# Tuning a minibinder against an eL8/eL30/eS12/Gadd45 domain protein

The surface this binder covers combines a hydrophobic patch, formed by a short strand and a neighbouring loop, with exposed backbone groups and a rim of charged side chains. It belongs to a ribosomal protein eL8/eL30/eS12/Gadd45 domain-containing protein, and the binder is a helical miniprotein of 94 residues.

Target sequence: MSNDKGLQDAHIKIGTKQTMKAVESGLAAEVYVAEDCDQRLISKVVSECDKNGVHINYVPTMIELGEACGIEVGAAMVAVLKS

Starting binder: SRAERKREAMLEFIRDAYGVRDPAVEREIAELVDDLIELHRRNPEDAAKLFNLFFMGPELAREEMERFGLSKEIQREFERIYDRIEAIARAAQQ

Folding the sequences together gives this model.
């Protein structure tokens, strides 16, 4: 079992737009990004996380990240919100 | 269920992006989200692409769609449904 499995019970936002918003607003505790998603999207989120001091976790595939979120489809990125 | 979590994530995105709170508007949008989910089901090789395009918002999704290798038919179906969701959600903002 990977650390990804716990995302089903976390307060998360799925997707590029919501992840970037959460990081920019200071609401993101950490971010998960699938390494096989679009490199432009990865670069954008990495830059924003660096600016805001948000930790990034890399997951090898979108399929694995989707499974960690408990959804039937792959996910490109996810923000875990501060509780 | 995993399918219901996917559906819930899509509905949450629309609520957050457009501030939709009226239950009647949410039900109308939910029917269109179910149409998108059916598009995913009929096109399983493209389901992850379509799901993640949805979460970019309609403007960025339109710009990125060709890079995702989707057929023109799938692109047109996705755009038609998403444009209807946006129109309904934006009308409700007023």

Nothing here is measured at the bench: the structures are predictions, and each outcome reflects how a model rates the interface. Every variant is built on and compared with the template, meaning the best design so far.

## 1. Arg5→Leu

With Arg5→Leu in binder helix 1, predicted affinity decreases sharply. The arginine hydrogen-bonds to the backbone of target Gln8 and rests against Gly70 and Ile71. Leucine is shorter and its side chain cannot donate a hydrogen bond, which may be why the variant has no reliable placement.

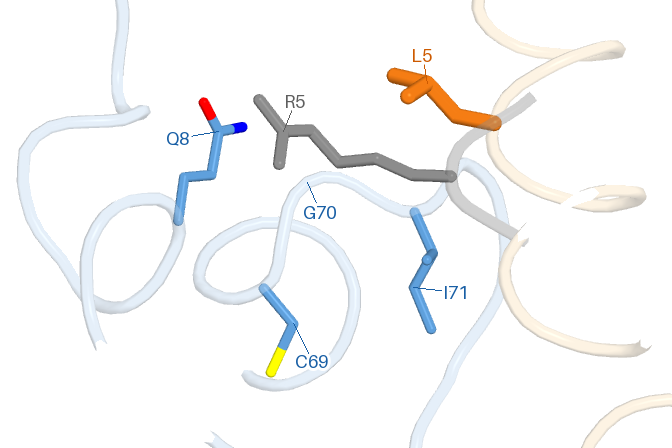
Arg5→Leu near target Gln8, Gly70 and Ile71, with the old side chain gray, the new one orange and target residues blue. The close-ups each come from a single predicted structure, whose polar contacts are dashed; the text counts only contacts that most of the models share.

## 2. Glu12→Asp and Phe55→Trp

Pairing Glu12→Asp in helix 1 with Phe55→Trp in helix 3 is expected to reduce affinity greatly. In the template, Glu12 forms a salt bridge with target Lys13, while Phe55 lies against target Ile14 and Gly15. No convincing complex emerges. Aspartate may fall short of the lysine, or tryptophan may be too bulky, but the effects cannot be separated.

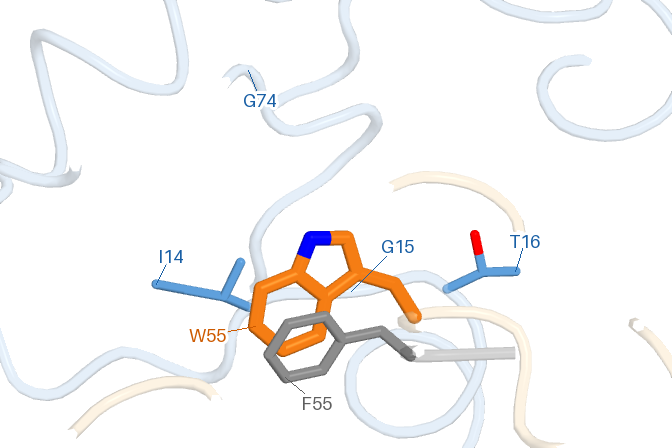
Phe55→Trp beside target Ile14, Gly15, Thr16 and Gly74.

## 3. Ala17→Glu

The modelled interface improves greatly with Ala17→Glu in helix 1. Alanine has no consistent partner, whereas glutamate lies along target Lys17 and forms salt bridges with both Lys17 and Lys21. The longer side chain probably helps by reaching this basic helix, through packing, charge or both. This variant becomes the template.

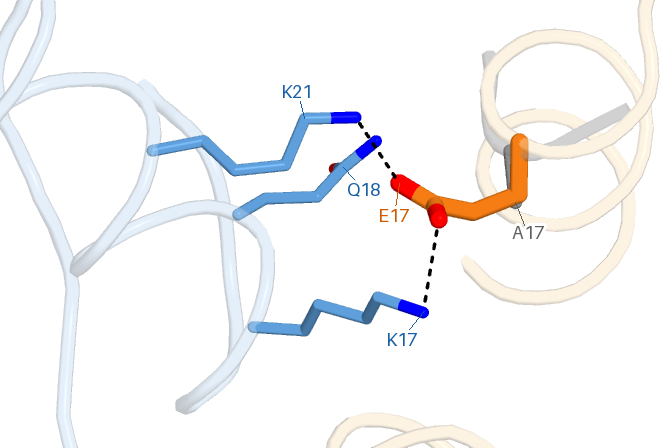
Ala17→Glu with target Lys17, Gln18 and Lys21.

## 4. Phe55→Ser

Phe55→Ser brings a large decrease in predicted affinity. Besides covering target Ile14 and Gly15, Phe55 shares a backbone-to-backbone hydrogen bond with target Lys17. Serine could in principle keep that bond, yet the binder's position becomes uncertain, suggesting that the ring's packing holds this segment in place.

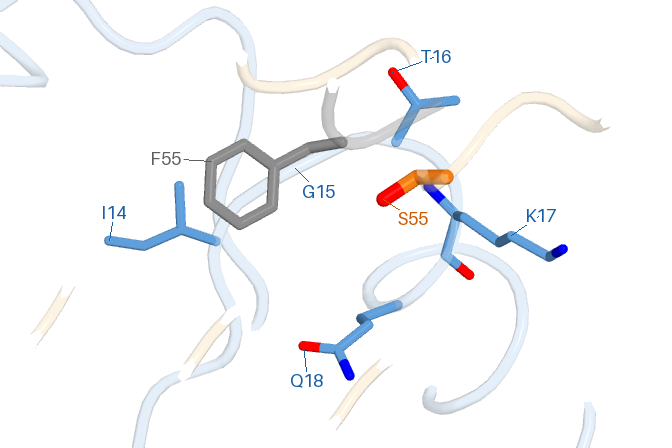
Phe55→Ser overlaid on the template's pose, near target Ile14, Gly15 and Lys17.

## 5. Arg2→Leu and Asn52→Tyr

When Arg2→Leu in helix 1 accompanies Asn52→Tyr in helix 3, the modelled interface deteriorates severely. Both original residues hydrogen-bond to the backbone of the target loop, Arg2 at Ile71 and Asn52 at Gly74 and Ala76. Disrupting either attachment could explain why the variant cannot be docked with confidence.

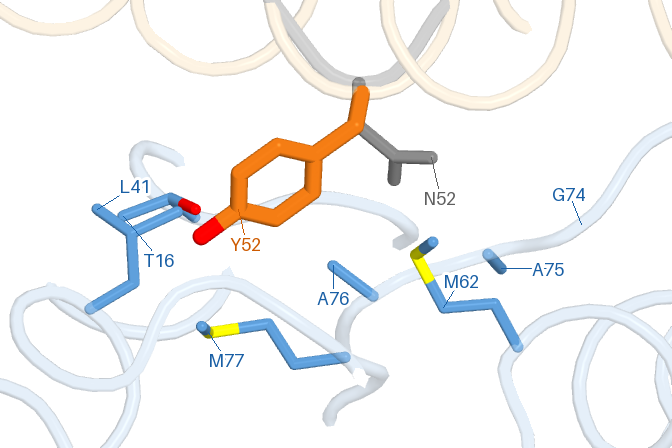
Asn52→Tyr superimposed on the template's pose, beside target Gly74, Ala75 and Ala76.

## 6. Asp16→Arg and Ala48→Leu

Predicted affinity decreases steeply for Asp16→Arg in helix 1 plus Ala48→Leu in helix 3. Asp16 pairs with target Lys13, and Ala48 only grazes target Met62, Val73 and Gly74. Arginine would put a positive charge by the lysine, and leucine might crowd the loop. With no dependable structure, either remains a possible cause.

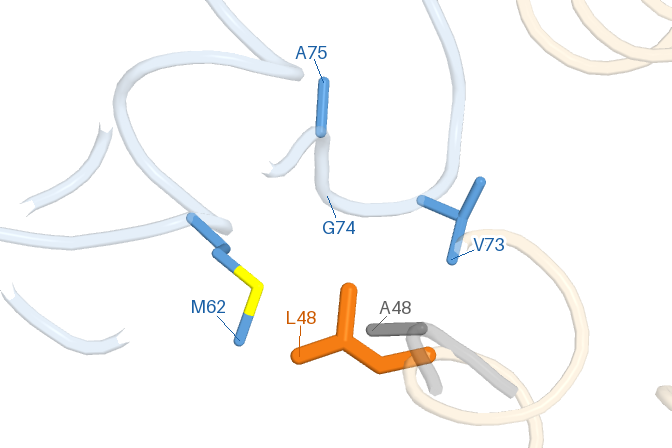
Ala48→Leu facing target Met62, Val73 and Gly74.

## 7. Arg5→Tyr and Glu17→His

Together, Arg5→Tyr and Glu17→His are expected to reduce affinity substantially. In this template, Arg5 hydrogen-bonds to target Gln8, and Glu17 bridges target Lys17 and Lys21. The variant finds no well-defined binding mode. Tyrosine lacks arginine's flexible reach and histidine has no negative charge, so both may contribute.

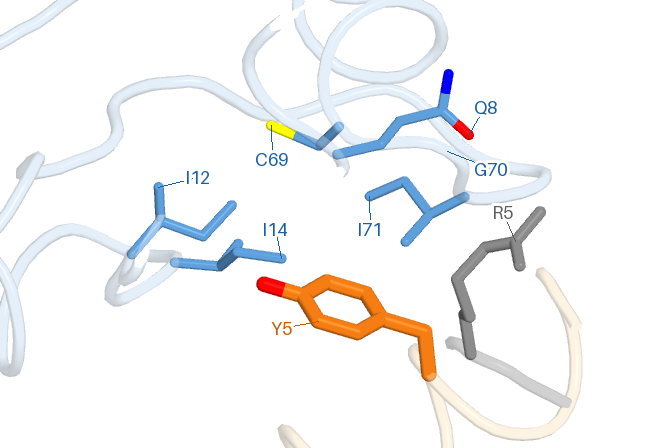
Arg5→Tyr among target Gln8, Cys69, Gly70 and Ile71.

## 8. Asn52→Phe

On its own, Asn52→Phe makes the modelled interface deteriorate drastically. Asparagine's small amide hydrogen-bonds to the backbone of target Gly74 and Ala76 while fitting against Ala75. A phenyl ring needs more room and cannot make those bonds, a likely reason the binder is no longer placed reliably.

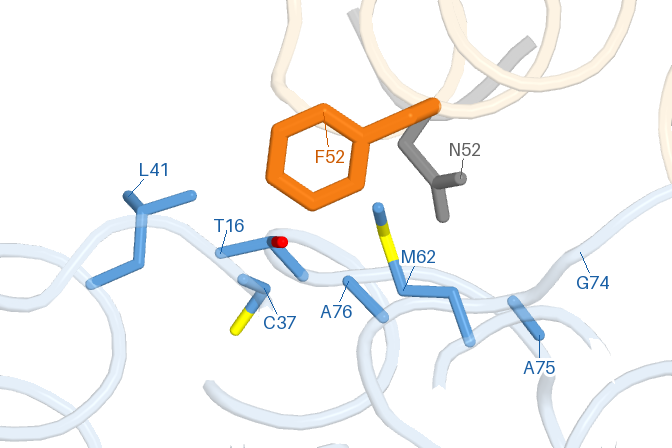
Asn52→Phe with target Met62, Gly74, Ala75 and Ala76.

## 9. Phe51→Tyr

Phe51→Tyr in helix 3 causes a large drop in predicted affinity. Phenylalanine touches target Ile14, Ile71 and Val73, but tyrosine keeps only the last two, and binder Phe68 also loses its contact with target Asp38. The added hydroxyl is probably hard to accommodate among these nonpolar side chains.

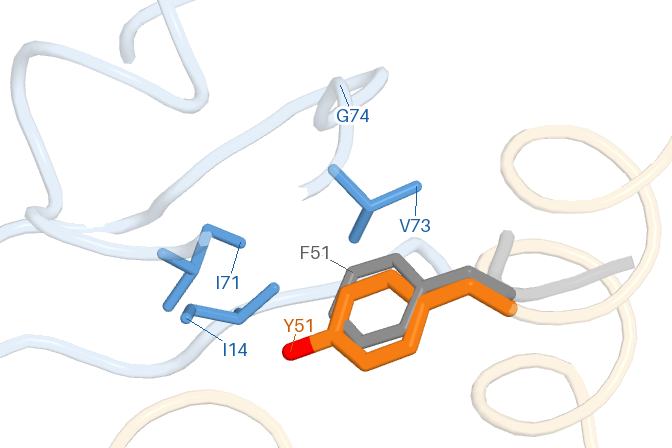
Phe51→Tyr against target Ile14, Ile71 and Val73.

## 10. Ala9→Leu

Ala9→Leu in helix 1 is expected to enhance affinity. Alanine hardly reaches target Ile14, while leucine packs against it. Better coverage of the hydrophobic patch appears to outweigh the accompanying loss of the salt bridge between binder Glu12 and target Lys13. Leu9 joins Glu17 in the template.

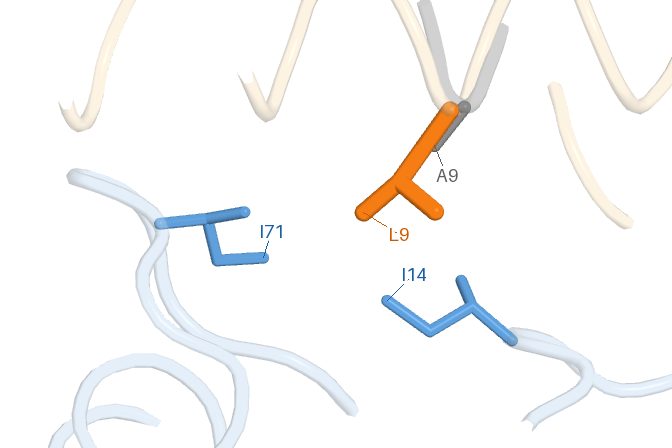
Ala9→Leu next to target Ile14 and Ile71.

## 11. Leu9→Phe and Glu17→Leu

Predicted affinity increases with the combination of Leu9→Phe and Glu17→Leu. Phe9 retains the contact with target Ile14 and adds Ile12 and Ile71, spanning strand and loop. Leu17 still lies against target Lys17, but gives up the salt bridges to Lys17 and Lys21 and a hydrogen bond to Gln18.

The broader aromatic packing may compensate for those losses, or leucine may itself suit the lysine's hydrocarbon stem. Neither mutation is tested alone, and both pass into the template.

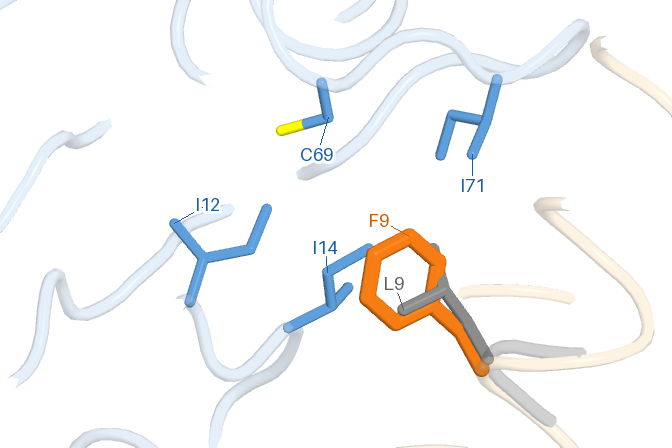
Leu9→Phe with target Ile12, Ile14, Cys69 and Ile71.

## 12. Lys6→Ser and Phe9→Asp

The modelled interface deteriorates badly under Lys6→Ser and Phe9→Asp, both in helix 1. Lys6 runs along target Ile71, Glu72 and Val73 and forms a salt bridge with Glu72, contacts that serine is probably too short to keep. Aspartate would bring a charge to the isoleucines that Phe9 covers. Either change could account for the absence of a trustworthy complex.

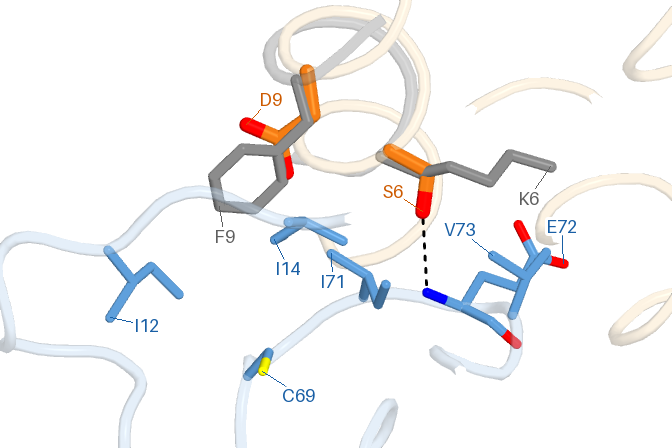
Lys6→Ser and Phe9→Asp near target Ile12, Ile14, Ile71 and Glu72.

## 13. Lys6→Thr and Leu60→Glu

Lys6→Thr, combined with Leu60→Glu in helix 4, is expected to reduce affinity. Thr6 touches target Glu72 and hydrogen-bonds to its backbone, but loses the salt bridge and the packing on Ile71 and Val73. Binder Arg5 also parts from target Ile71.

Meanwhile, Glu60 forms a salt bridge with target Lys44, which leucine only brushes. Binder Arg41 pairs with target Glu72, binder Ala48 meets target Met62, and binder Glu64 is no longer close to the like-charged target Asp38. These changes apparently fail to make up for the lost packing on the loop, though neither mutation is isolated.

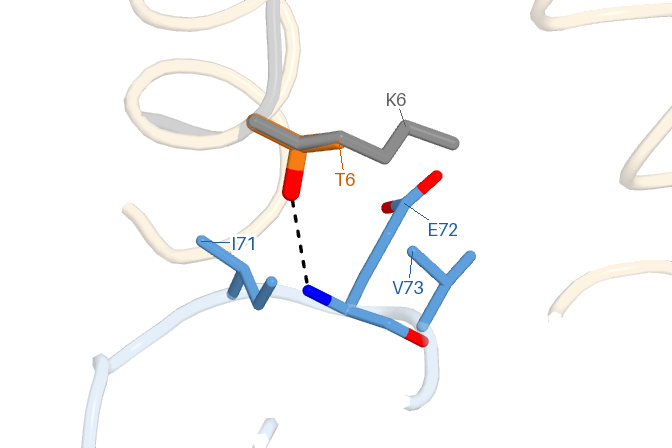
Lys6→Thr alongside target Ile71, Glu72 and Val73.

## 14. Asp16→Pro

With Asp16→Pro, predicted affinity decreases dramatically. Proline cannot reproduce the aspartate's salt bridge to target Lys13, and it lacks the backbone NH that helical hydrogen bonding uses. The binder's placement is unresolved, so the cause could be lost charge, a distorted helix 1 or both.

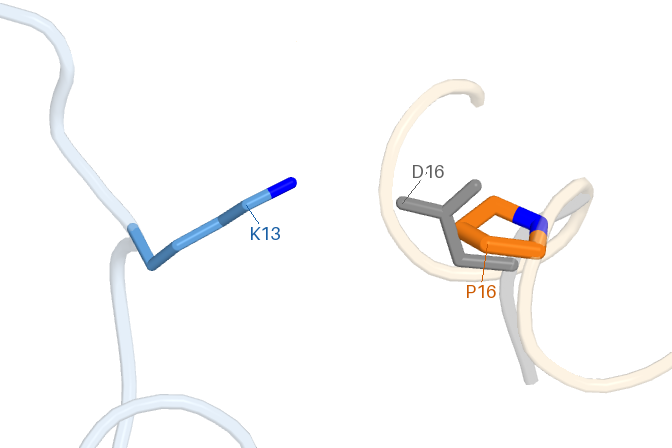
Asp16→Pro laid onto the template's pose, opposite target Lys13.

## 15. Glu12→Thr and Phe13→Leu

A large reduction in affinity is expected from Glu12→Thr with Phe13→Leu, neighbours in helix 1. In the current template, Glu12 again pairs with target Lys13, and Phe13 rests on target Lys17 and Gln18. Threonine removes the charge and leucine offers less surface. The variant has no clear docking geometry, and either loss may be responsible.

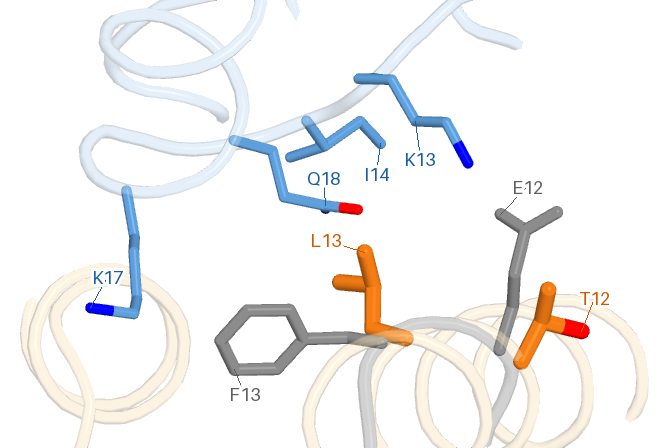
Glu12→Thr and Phe13→Leu overlaid on the template's pose, with target Lys13, Lys17 and Gln18.

## 16. Lys6→Ile

Lys6→Ile makes the modelled interface deteriorate sharply. Isoleucine preserves the contacts with target Ile71 and Val73, but neither touches Glu72 nor pairs with its charge. This single mutation suggests that hydrophobic contact alone is insufficient here, and that length and a positive tip matter.

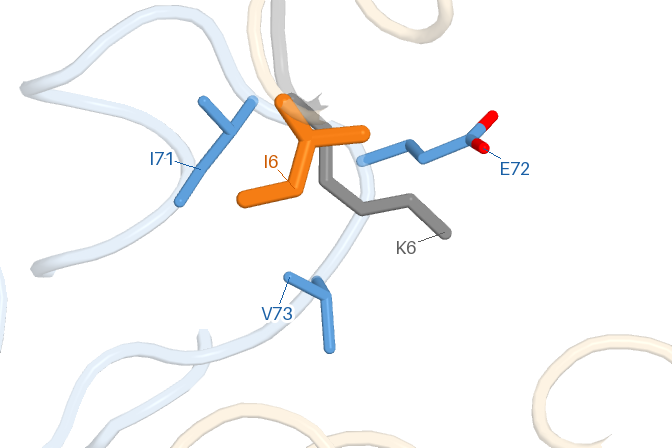
Lys6→Ile beside target Ile71, Glu72 and Val73.

## 17. Lys6→Arg and Phe13→Tyr

Predicted affinity is essentially unchanged by Lys6→Arg and Phe13→Tyr. Arg6 reproduces the packing along the loop and the salt bridge to target Glu72, while Tyr13 keeps the contacts with target Lys17 and Gln18. Those polar neighbours may accept a hydroxyl more readily than the patch around binder Phe51 does. The template retains Lys6 and Phe13.

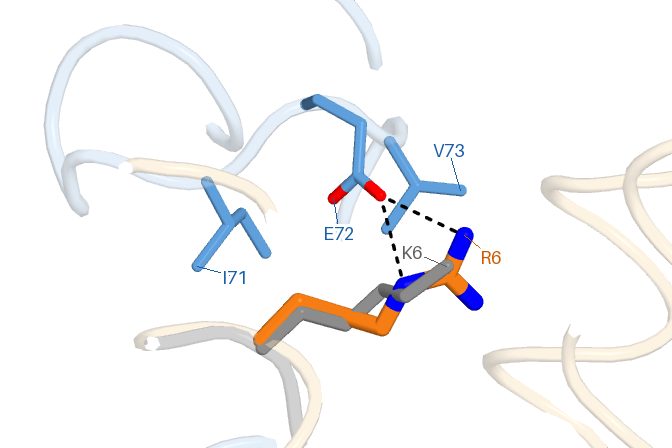
Lys6→Arg with target Ile71, Glu72 and Val73.

## The resulting design and what the target wants

The best design is variant 11, which differs from the start by Ala9→Phe and Ala17→Leu. Its interface is modelled with confidence, and its predicted affinity is far higher than that of the starting binder.

Final binder: SRAERKREFMLEFIRDLYGVRDPAVEREIAELVDDLIELHRRNPEDAAKLFNLFFMGPELAREEMERFGLSKEIQREFERIYDRIEAIARAAQQ

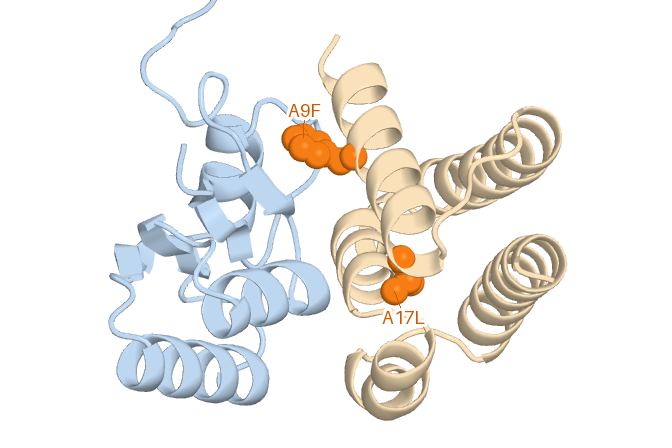
The final complex, with the target pale blue, the binder pale orange and the side chains from Ala9→Phe and Ala17→Leu as orange spheres.

The predictions favor a nonpolar, aromatic centre, with binder Phe9, Phe51 and Phe55 converging on target Ile14 and together covering Ile12, Gly15, Ile71 and Val73. Around it, they favor side chains that hydrogen-bond to exposed target backbone: a compact asparagine at binder position 52, and arginine at 5 and possibly 2.

At the rim, the preferred pattern is a long, positive residue at binder position 6 for target Glu72, acids at 12 and 16 for target Lys13, and an aromatic ring at 13, although the evidence for 12 and 13 comes only from paired mutations. Binder position 17 seems to benefit from reaching target Lys17, as both glutamate and leucine do.

The predictions argue against a hydroxyl on the ring at 51, an aromatic residue at 52, serine at 55, leucine at 5, proline at 16 and shorter, uncharged residues at 6. They do not always reward extra salt bridges, and on this surface they favor filling the hydrophobic patch while keeping the backbone hydrogen bonds around it.